# Mutations in a minibinder against a DUF6745 domain-containing protein

The target was a DUF6745 domain-containing protein from Cyanophyceae, possibly a single domain of it.

Target sequence: MFPFEKVCVVCDRPRKICLDSDNHLHAEAEPAIQFADGWHTGYYYHGVKIPEKYGKLHPQQWQPQWLLEEDNAELRRVLIQGIGYDRICEELQAQELDSWQEYTLLCIDADVDVEPIHLLKMTCPSTGRIHTLRVPPDIKSARIAIQWVNWDIDPEDFAVQT

Starting binder sequence: DKRYEFILYSHYILEKLIDEYYRKNGRRPSSKLWYKADKLVMYLIYNKISEKDVKRIVRKFLKI

Modelled complex:
């Protein structure tokens, strides 16, 4: 009989655990693990522990200008992921490298990432909607960028040079 | 419209996987590996493989 060993084992279960679809700790504007007494393990974004100054805010409230102030490369990567390239491109005034037809190749200062960010800006001809896609940084022309994105995967005879 | 939607969705998936590669390796993949990952993602999406299974397959290809 072990009457006094049972008492200490049953207290300390988390009240809430937040995970992303890949089972990594992840919550937005709140701690990812919370206990009934208010104790928590901090803020997480897709498995990366982040400072309270980012974690207490929803990613939609994150500011691209913070990329210019953050010295930690992993935290900059997290900010890029949470803000998204459309907002970053617009608010950090990405530099145009090349344009071809409705396609524009843009670059963002390397200080915001471990390597230069090259972006293909596309305008859908039928809707007018603008889309921004990241491409490898050795791509230096808009025409090559759209070929890279679109080349070889046209199941319907649309695989022509553009 | 459907081609743009296909490209956008494929690229959305690819970006998540490239971020995972960076997290594990400390850098993004070479342009050749990036290109091959992109084509693999597009092929799988075109063949209606679920997002979960696309990620699983491509993670194995990228060794992440």

All structures and binding effects described here came from computation rather than measurement.

## I7M/L8R/Y22F/R59D

With I7M/L8R/Y22F/R59D, the binder was predicted to bind less tightly than the starting design, which remained the incumbent. The candidate could not be placed reliably on the target. Originally, binder L8 had rested against target H131 and L133, and binder R59 had formed a salt bridge with target D22. Adding charge to the former contact and reversing it at the latter may have hurt, although neither mutation was isolated.

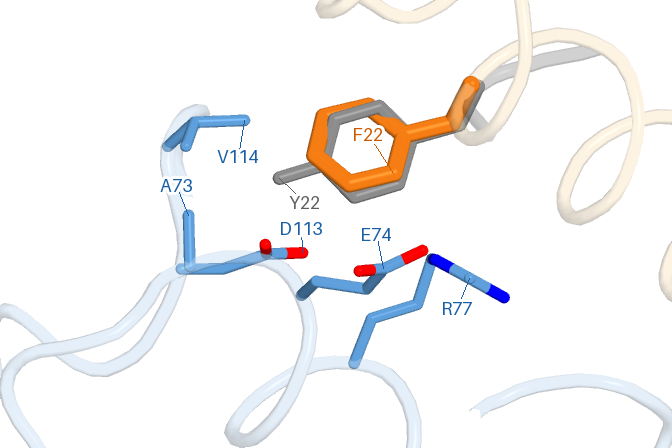
Y22F near target R77, D113 and V114, with the old side chain in gray, the new one in orange and target residues in blue. Only one of the repeated predictions is pictured each time, with dashes for its possible hydrogen bonds; the discussion ignores those that don't recur across predictions.

## D38R

What D38R did was boost predicted binding substantially, making this candidate the incumbent. In the binder's second helix, aspartate had lain against target W148. Arginine kept that contact, extended to target V149 and hydrogen-bonded to its backbone. The longer side chain probably suited the site because it could cover nonpolar surface while donating a hydrogen bond at its tip. Binder Y4 also gained a bond to the backbone of target T123.

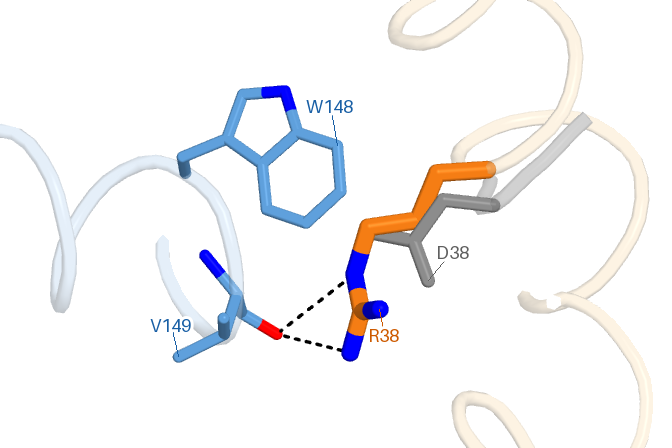
D38R with target W148 and V149.

## Y22Q

Y22Q was favorable for predicted binding and was carried forward alongside D38R. Glutamine, in the binder's first helix, preserved tyrosine's contacts with target R77 and V114 and added a hydrogen bond to target D113, suggesting that a flexible amide suited this partly charged patch. Among other shifts, binder R28 switched its salt bridge from target D113 to E115, and binder Y4 lost its new backbone bond.

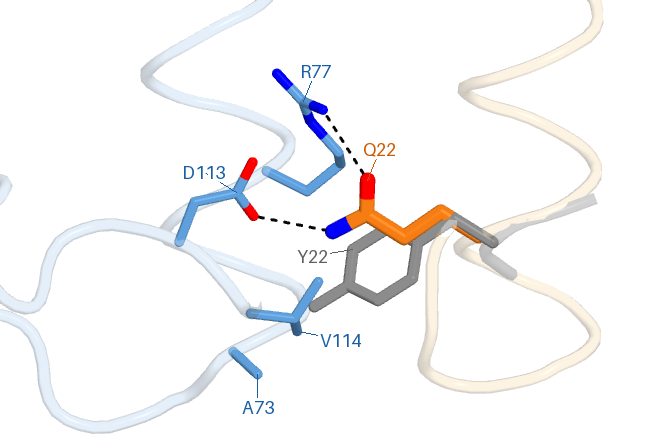
Y22Q with target R77, D113 and V114.

## M42F

Introducing M42F brought a decline in predicted binding, and the incumbent was retained. Methionine in the binder's second helix had only grazed target V149, whereas phenylalanine lay against target W151. The contacts did not explain the decline, but an added aromatic contact was evidently no guarantee of improvement.

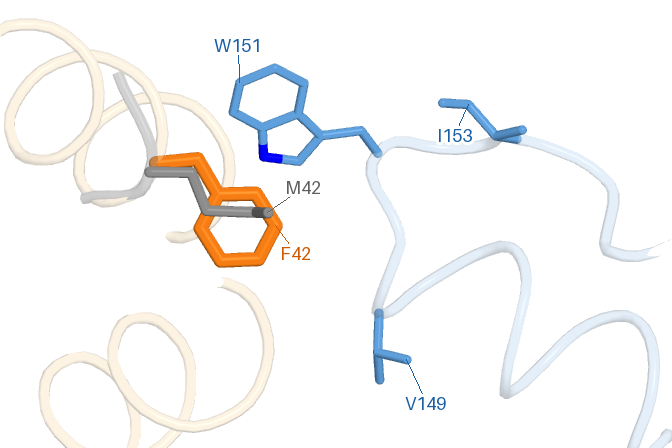
M42F with target V149, W151 and I153.

## Y4Q/E15R/Q22M/R28P

With Y4Q/E15R/Q22M/R28P, the modelled binder appeared to bind far less tightly than the incumbent, and no dependable binding arrangement emerged. The mutations removed the binder's Y4 ring from target M122, C124 and P125, its Q22 amide from target D113, and its R28 charge from target E115. Weakening several separate anchors at once was a plausible cause, but their shares could not be resolved.

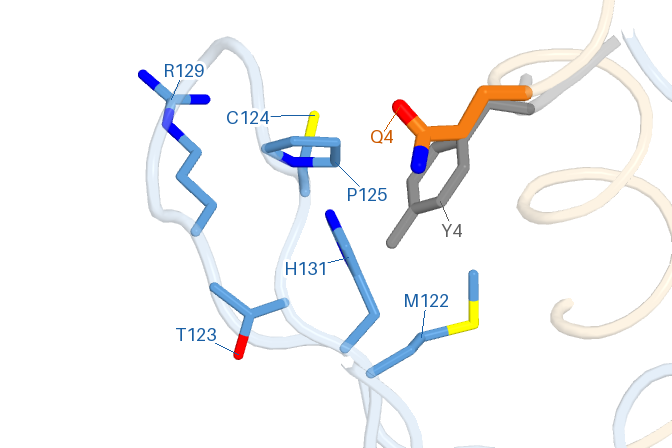
Y4Q near target M122, C124, P125 and H131.

## I7T/R23M/R28K/Y46G

The computed effect of I7T/R23M/R28K/Y46G was to reduce binding sharply, again leaving the binder's placement uncertain. In the incumbent, binder R23 had hydrogen-bonded to the backbone of target H46 and G47 and paired with target E74, roles that methionine cannot fill. Threonine also made the binder's contact with target V149 more polar, and glycine could have loosened the second helix. The candidate was dropped.

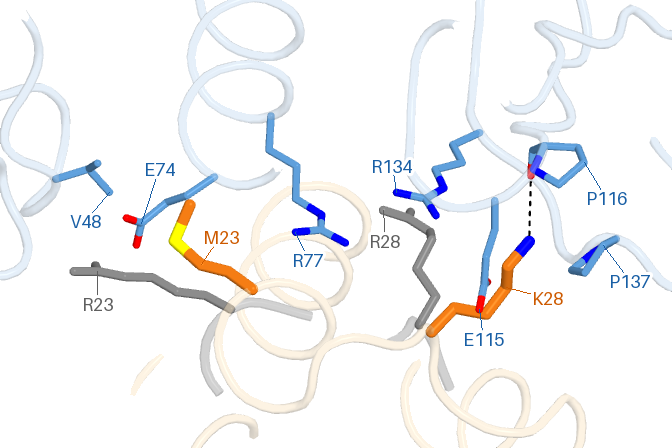
R28K and R23M near target V48, E74, R77, E115 and R134.

## I7V

I7V was essentially neutral for predicted binding, so the incumbent kept isoleucine. Both side chains, in the binder's first helix, sat against target V149 and N150. The site appeared to tolerate a slightly smaller branched hydrophobe.

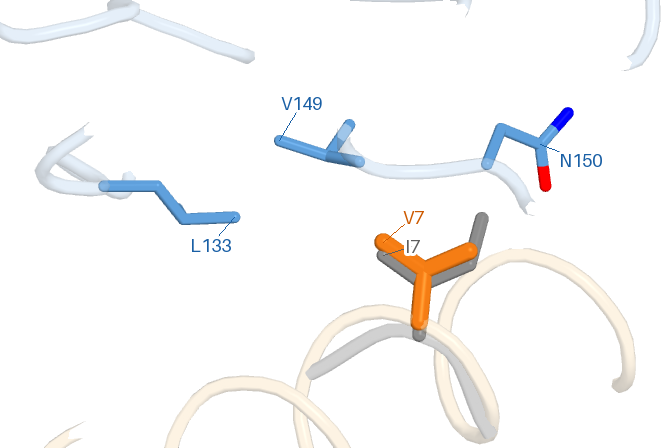
I7V with target L133, V149 and N150.

## Y4F/R28L/R38S/K39Q

Introducing Y4F/R28L/R38S/K39Q produced a large decline in predicted binding, and none was retained. Binder S38 still touched target W148 but lacked arginine's contact and backbone bond with V149. Binder L28 kept a backbone hydrogen bond with target E115 but could not form the salt bridge. Broader contact by binder F4 and a new bond from binder Q39 to target W151 apparently did not compensate for the missing arginines.

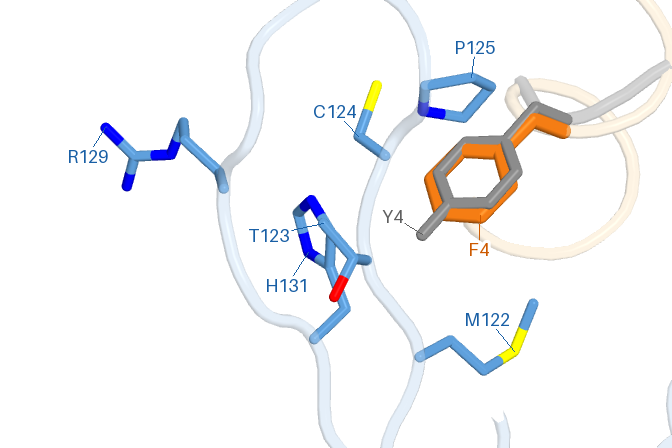
Y4F with target M122, T123, C124, P125 and H131.

## R3Y/Y4I/L8N/Y46F

With R3Y/Y4I/L8N/Y46F, the binder was expected to bind less tightly, and the incumbent stood. Binder I4 reached only target C124, giving up tyrosine's contacts with M122 and P125. Binder N8 hydrogen-bonded to target H131 but lost leucine's contact with L133. Binder Y3 preserved a bond to target N150, while F46 made no lasting contact. Reduced nonpolar coverage by the first helix may have accounted for the decline.

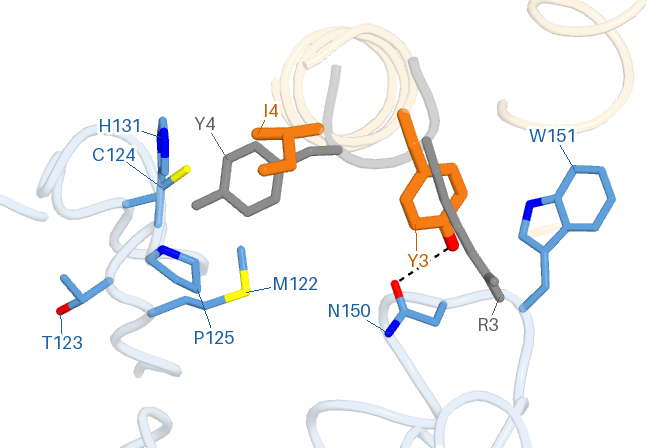
Y4I and R3Y with target M122, C124, P125 and N150.

## R3F/Y4F/R38S/Y46E

What R3F/Y4F/R38S/Y46E did was reduce predicted binding, so it was set aside. Binder F3 exchanged a hydrogen bond to target N150 for contact with F158, and binder F4 gained target T123 and H131 while losing P125. Serine at binder position 38 again gave up target V149. That loss was consistent with the benefit of D38R alone, although the accompanying mutations could also have contributed.

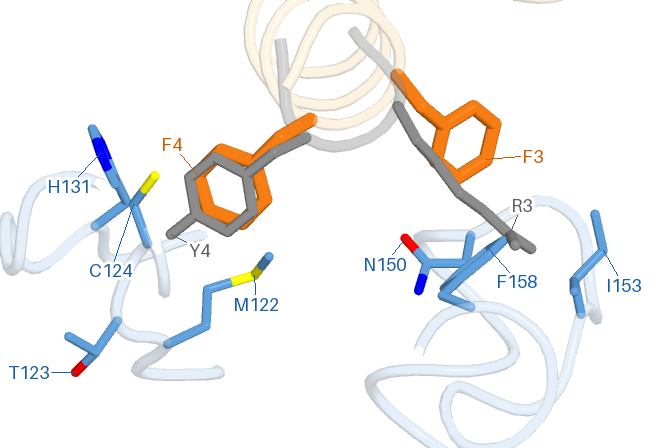
Y4F and R3F with target M122, C124, H131, N150 and F158.

## K16Q/Y35K/K36Y/Y46E

K16Q/Y35K/K36Y/Y46E was unfavorable for predicted binding and did not displace the incumbent. Binder Y35 had lain against target W148 and hydrogen-bonded to D152; lysine formed a salt bridge with D152 but left the tryptophan. Binder positions 16 and 36 stayed clear of the target, and E46 only brushed target W151. The lost W148 contact may have mattered, but lysine itself could not be singled out.

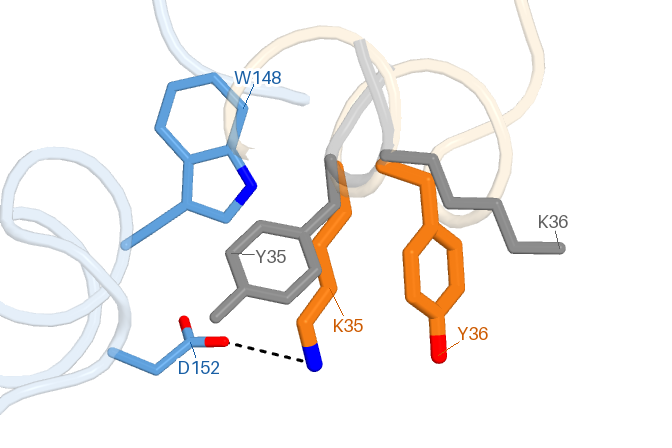
Y35K and K36Y with target W148 and D152.

## L14V

Introducing L14V gave no appreciable shift in predicted binding, and the incumbent was unchanged. Leucine in the binder's first helix had made only marginal contact with target W148, and valine made none that persisted. There was probably little interaction to lose.

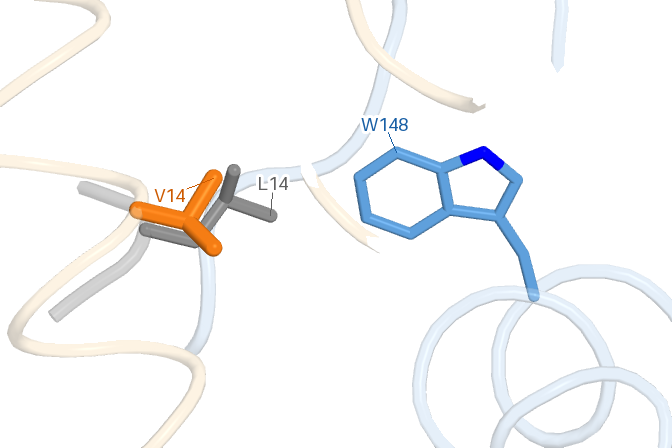
L14V near target W148.

## E15Q/G26A/R28E/R38M

With E15Q/G26A/R28E/R38M, predicted binding became much weaker, and the incumbent was kept. In the binder's loop, E28 paired with target R134 but placed a negative charge beside target E115, arginine's former partner. Binder M38 retained target W148 without reaching V149, and binder Q22 lost its bond to target D113. These changes apparently outweighed a new hydrogen bond from binder Q15 to the backbone of target R134.

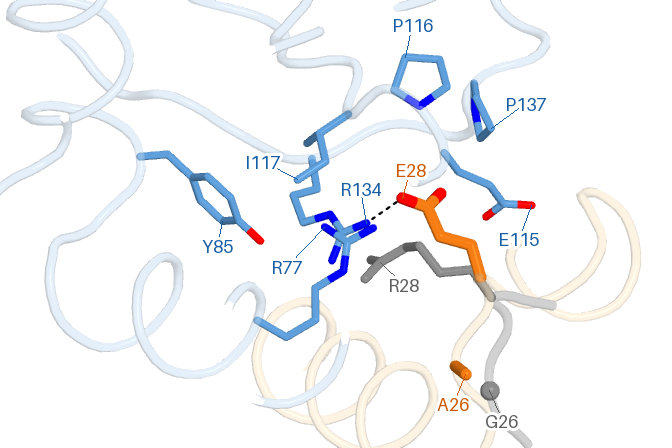
R28E and G26A with target E115, R134 and P137.

## D19Q/Q22Y/R23H/K55N

The modelled effect of D19Q/Q22Y/R23H/K55N was to reduce binding greatly, and it was not adopted. Restoring binder Y22 removed the bond to target D113, undoing an earlier gain. Binder H23 hydrogen-bonded to target E74 and R77 but lost arginine's salt bridge and its bonds to the target H46 and G47 backbone. Binder Q19 touched target Q81 without aspartate's hydrogen bond. The combined erosion of this polar network probably explained the result.

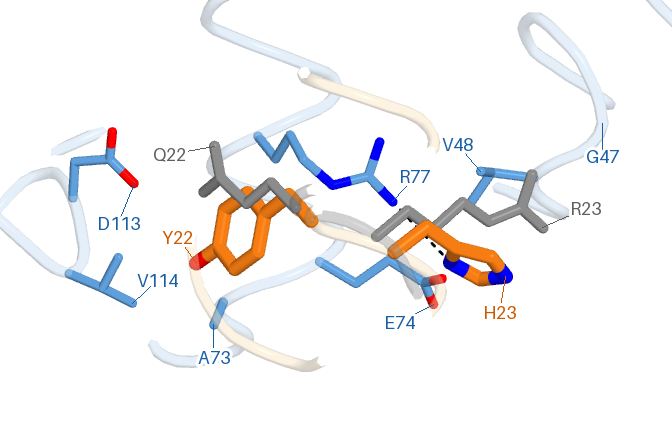
R23H and Q22Y with target G47, E74, R77, D113 and V114.

## L14Q

L14Q was about neutral for predicted binding and was not carried forward. Like leucine, the binder's glutamine merely skimmed target W148. Together with L14V, this suggested that the position contributed little to the interface.

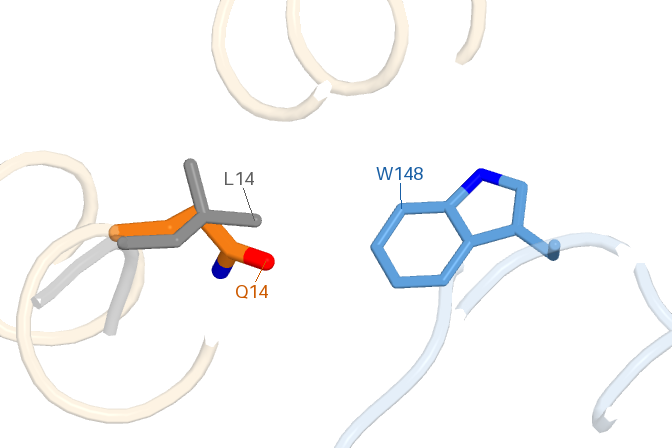
L14Q near target W148.

## K16N/D19N/Y35K/V54I

Introducing K16N/D19N/Y35K/V54I improved predicted binding, and all four mutations were kept. This time binder K35 lay along target P136, I139 and W148 and formed a salt bridge with D138, replacing tyrosine's bond to D152. Binder N19 stayed against target Q81 but moved its hydrogen bond to R77. Binder N16 scarcely reached the target, and I54 remained out of contact. Elsewhere, binder E15 gained a bond to target Y85, while binder R23 lost its pairing with target E74. Because Y35K had also appeared in a weaker candidate, its value may have depended on context, and no single mutation could be credited.

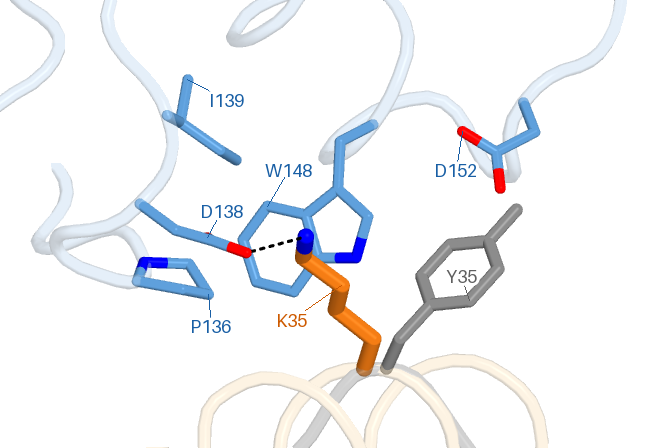
Y35K with target P136, D138, I139, W148 and D152.

## Resulting design

The best design carried K16N/D19N/Y22Q/Y35K/D38R/V54I. It was predicted to bind far better than the starting design, with a confidently modelled interface.

Final binder sequence: DKRYEFILYSHYILENLINEYQRKNGRRPSSKLWKKARKLVMYLIYNKISEKDIKRIVRKFLKI

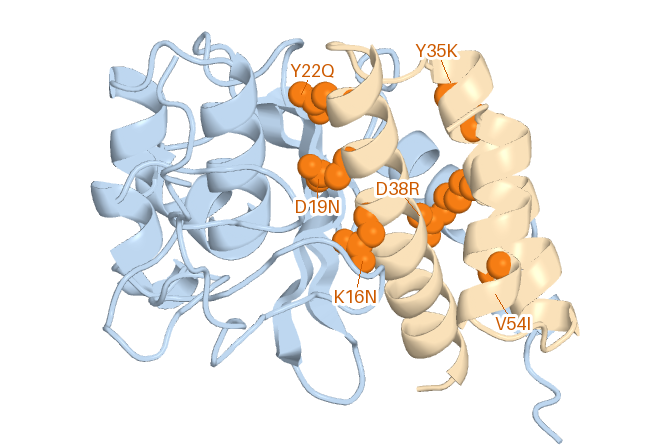
The whole final complex, with the target in pale blue, the binder in pale orange and side chains that differ from the start as orange spheres.

## What the predictions favored

The clearest preferences came from single mutations. Binder position 38 favored arginine, which covered target W148 and V149 and bonded to the V149 backbone. Position 22 favored glutamine over tyrosine, probably for its bond to target D113.

The modelled interface also rested on nonpolar contacts: an aromatic ring at binder position 4 against target M122, C124 and P125, a branched hydrophobe at 7 against V149, and leucine at 8 against L133. Binder W34, never varied, spanned target R134 to P137 and W148. Position 14 tolerated both a smaller and a polar residue.

Evidence for the other polar positions came only from combined mutations. It favored keeping binder R23 beside the target H46 backbone and R28 beside target E115, and it supported N19 near target R77 and a K35 that reached both target D138 and W148. Binder K55 and R59 supplied positive charge opposite target D22.

The predictions argued against phenylalanine at binder position 42 and against combinations that replaced R23, R28 or R38 or stripped nonpolar surface from positions 4 and 8, even when new contacts formed in exchange.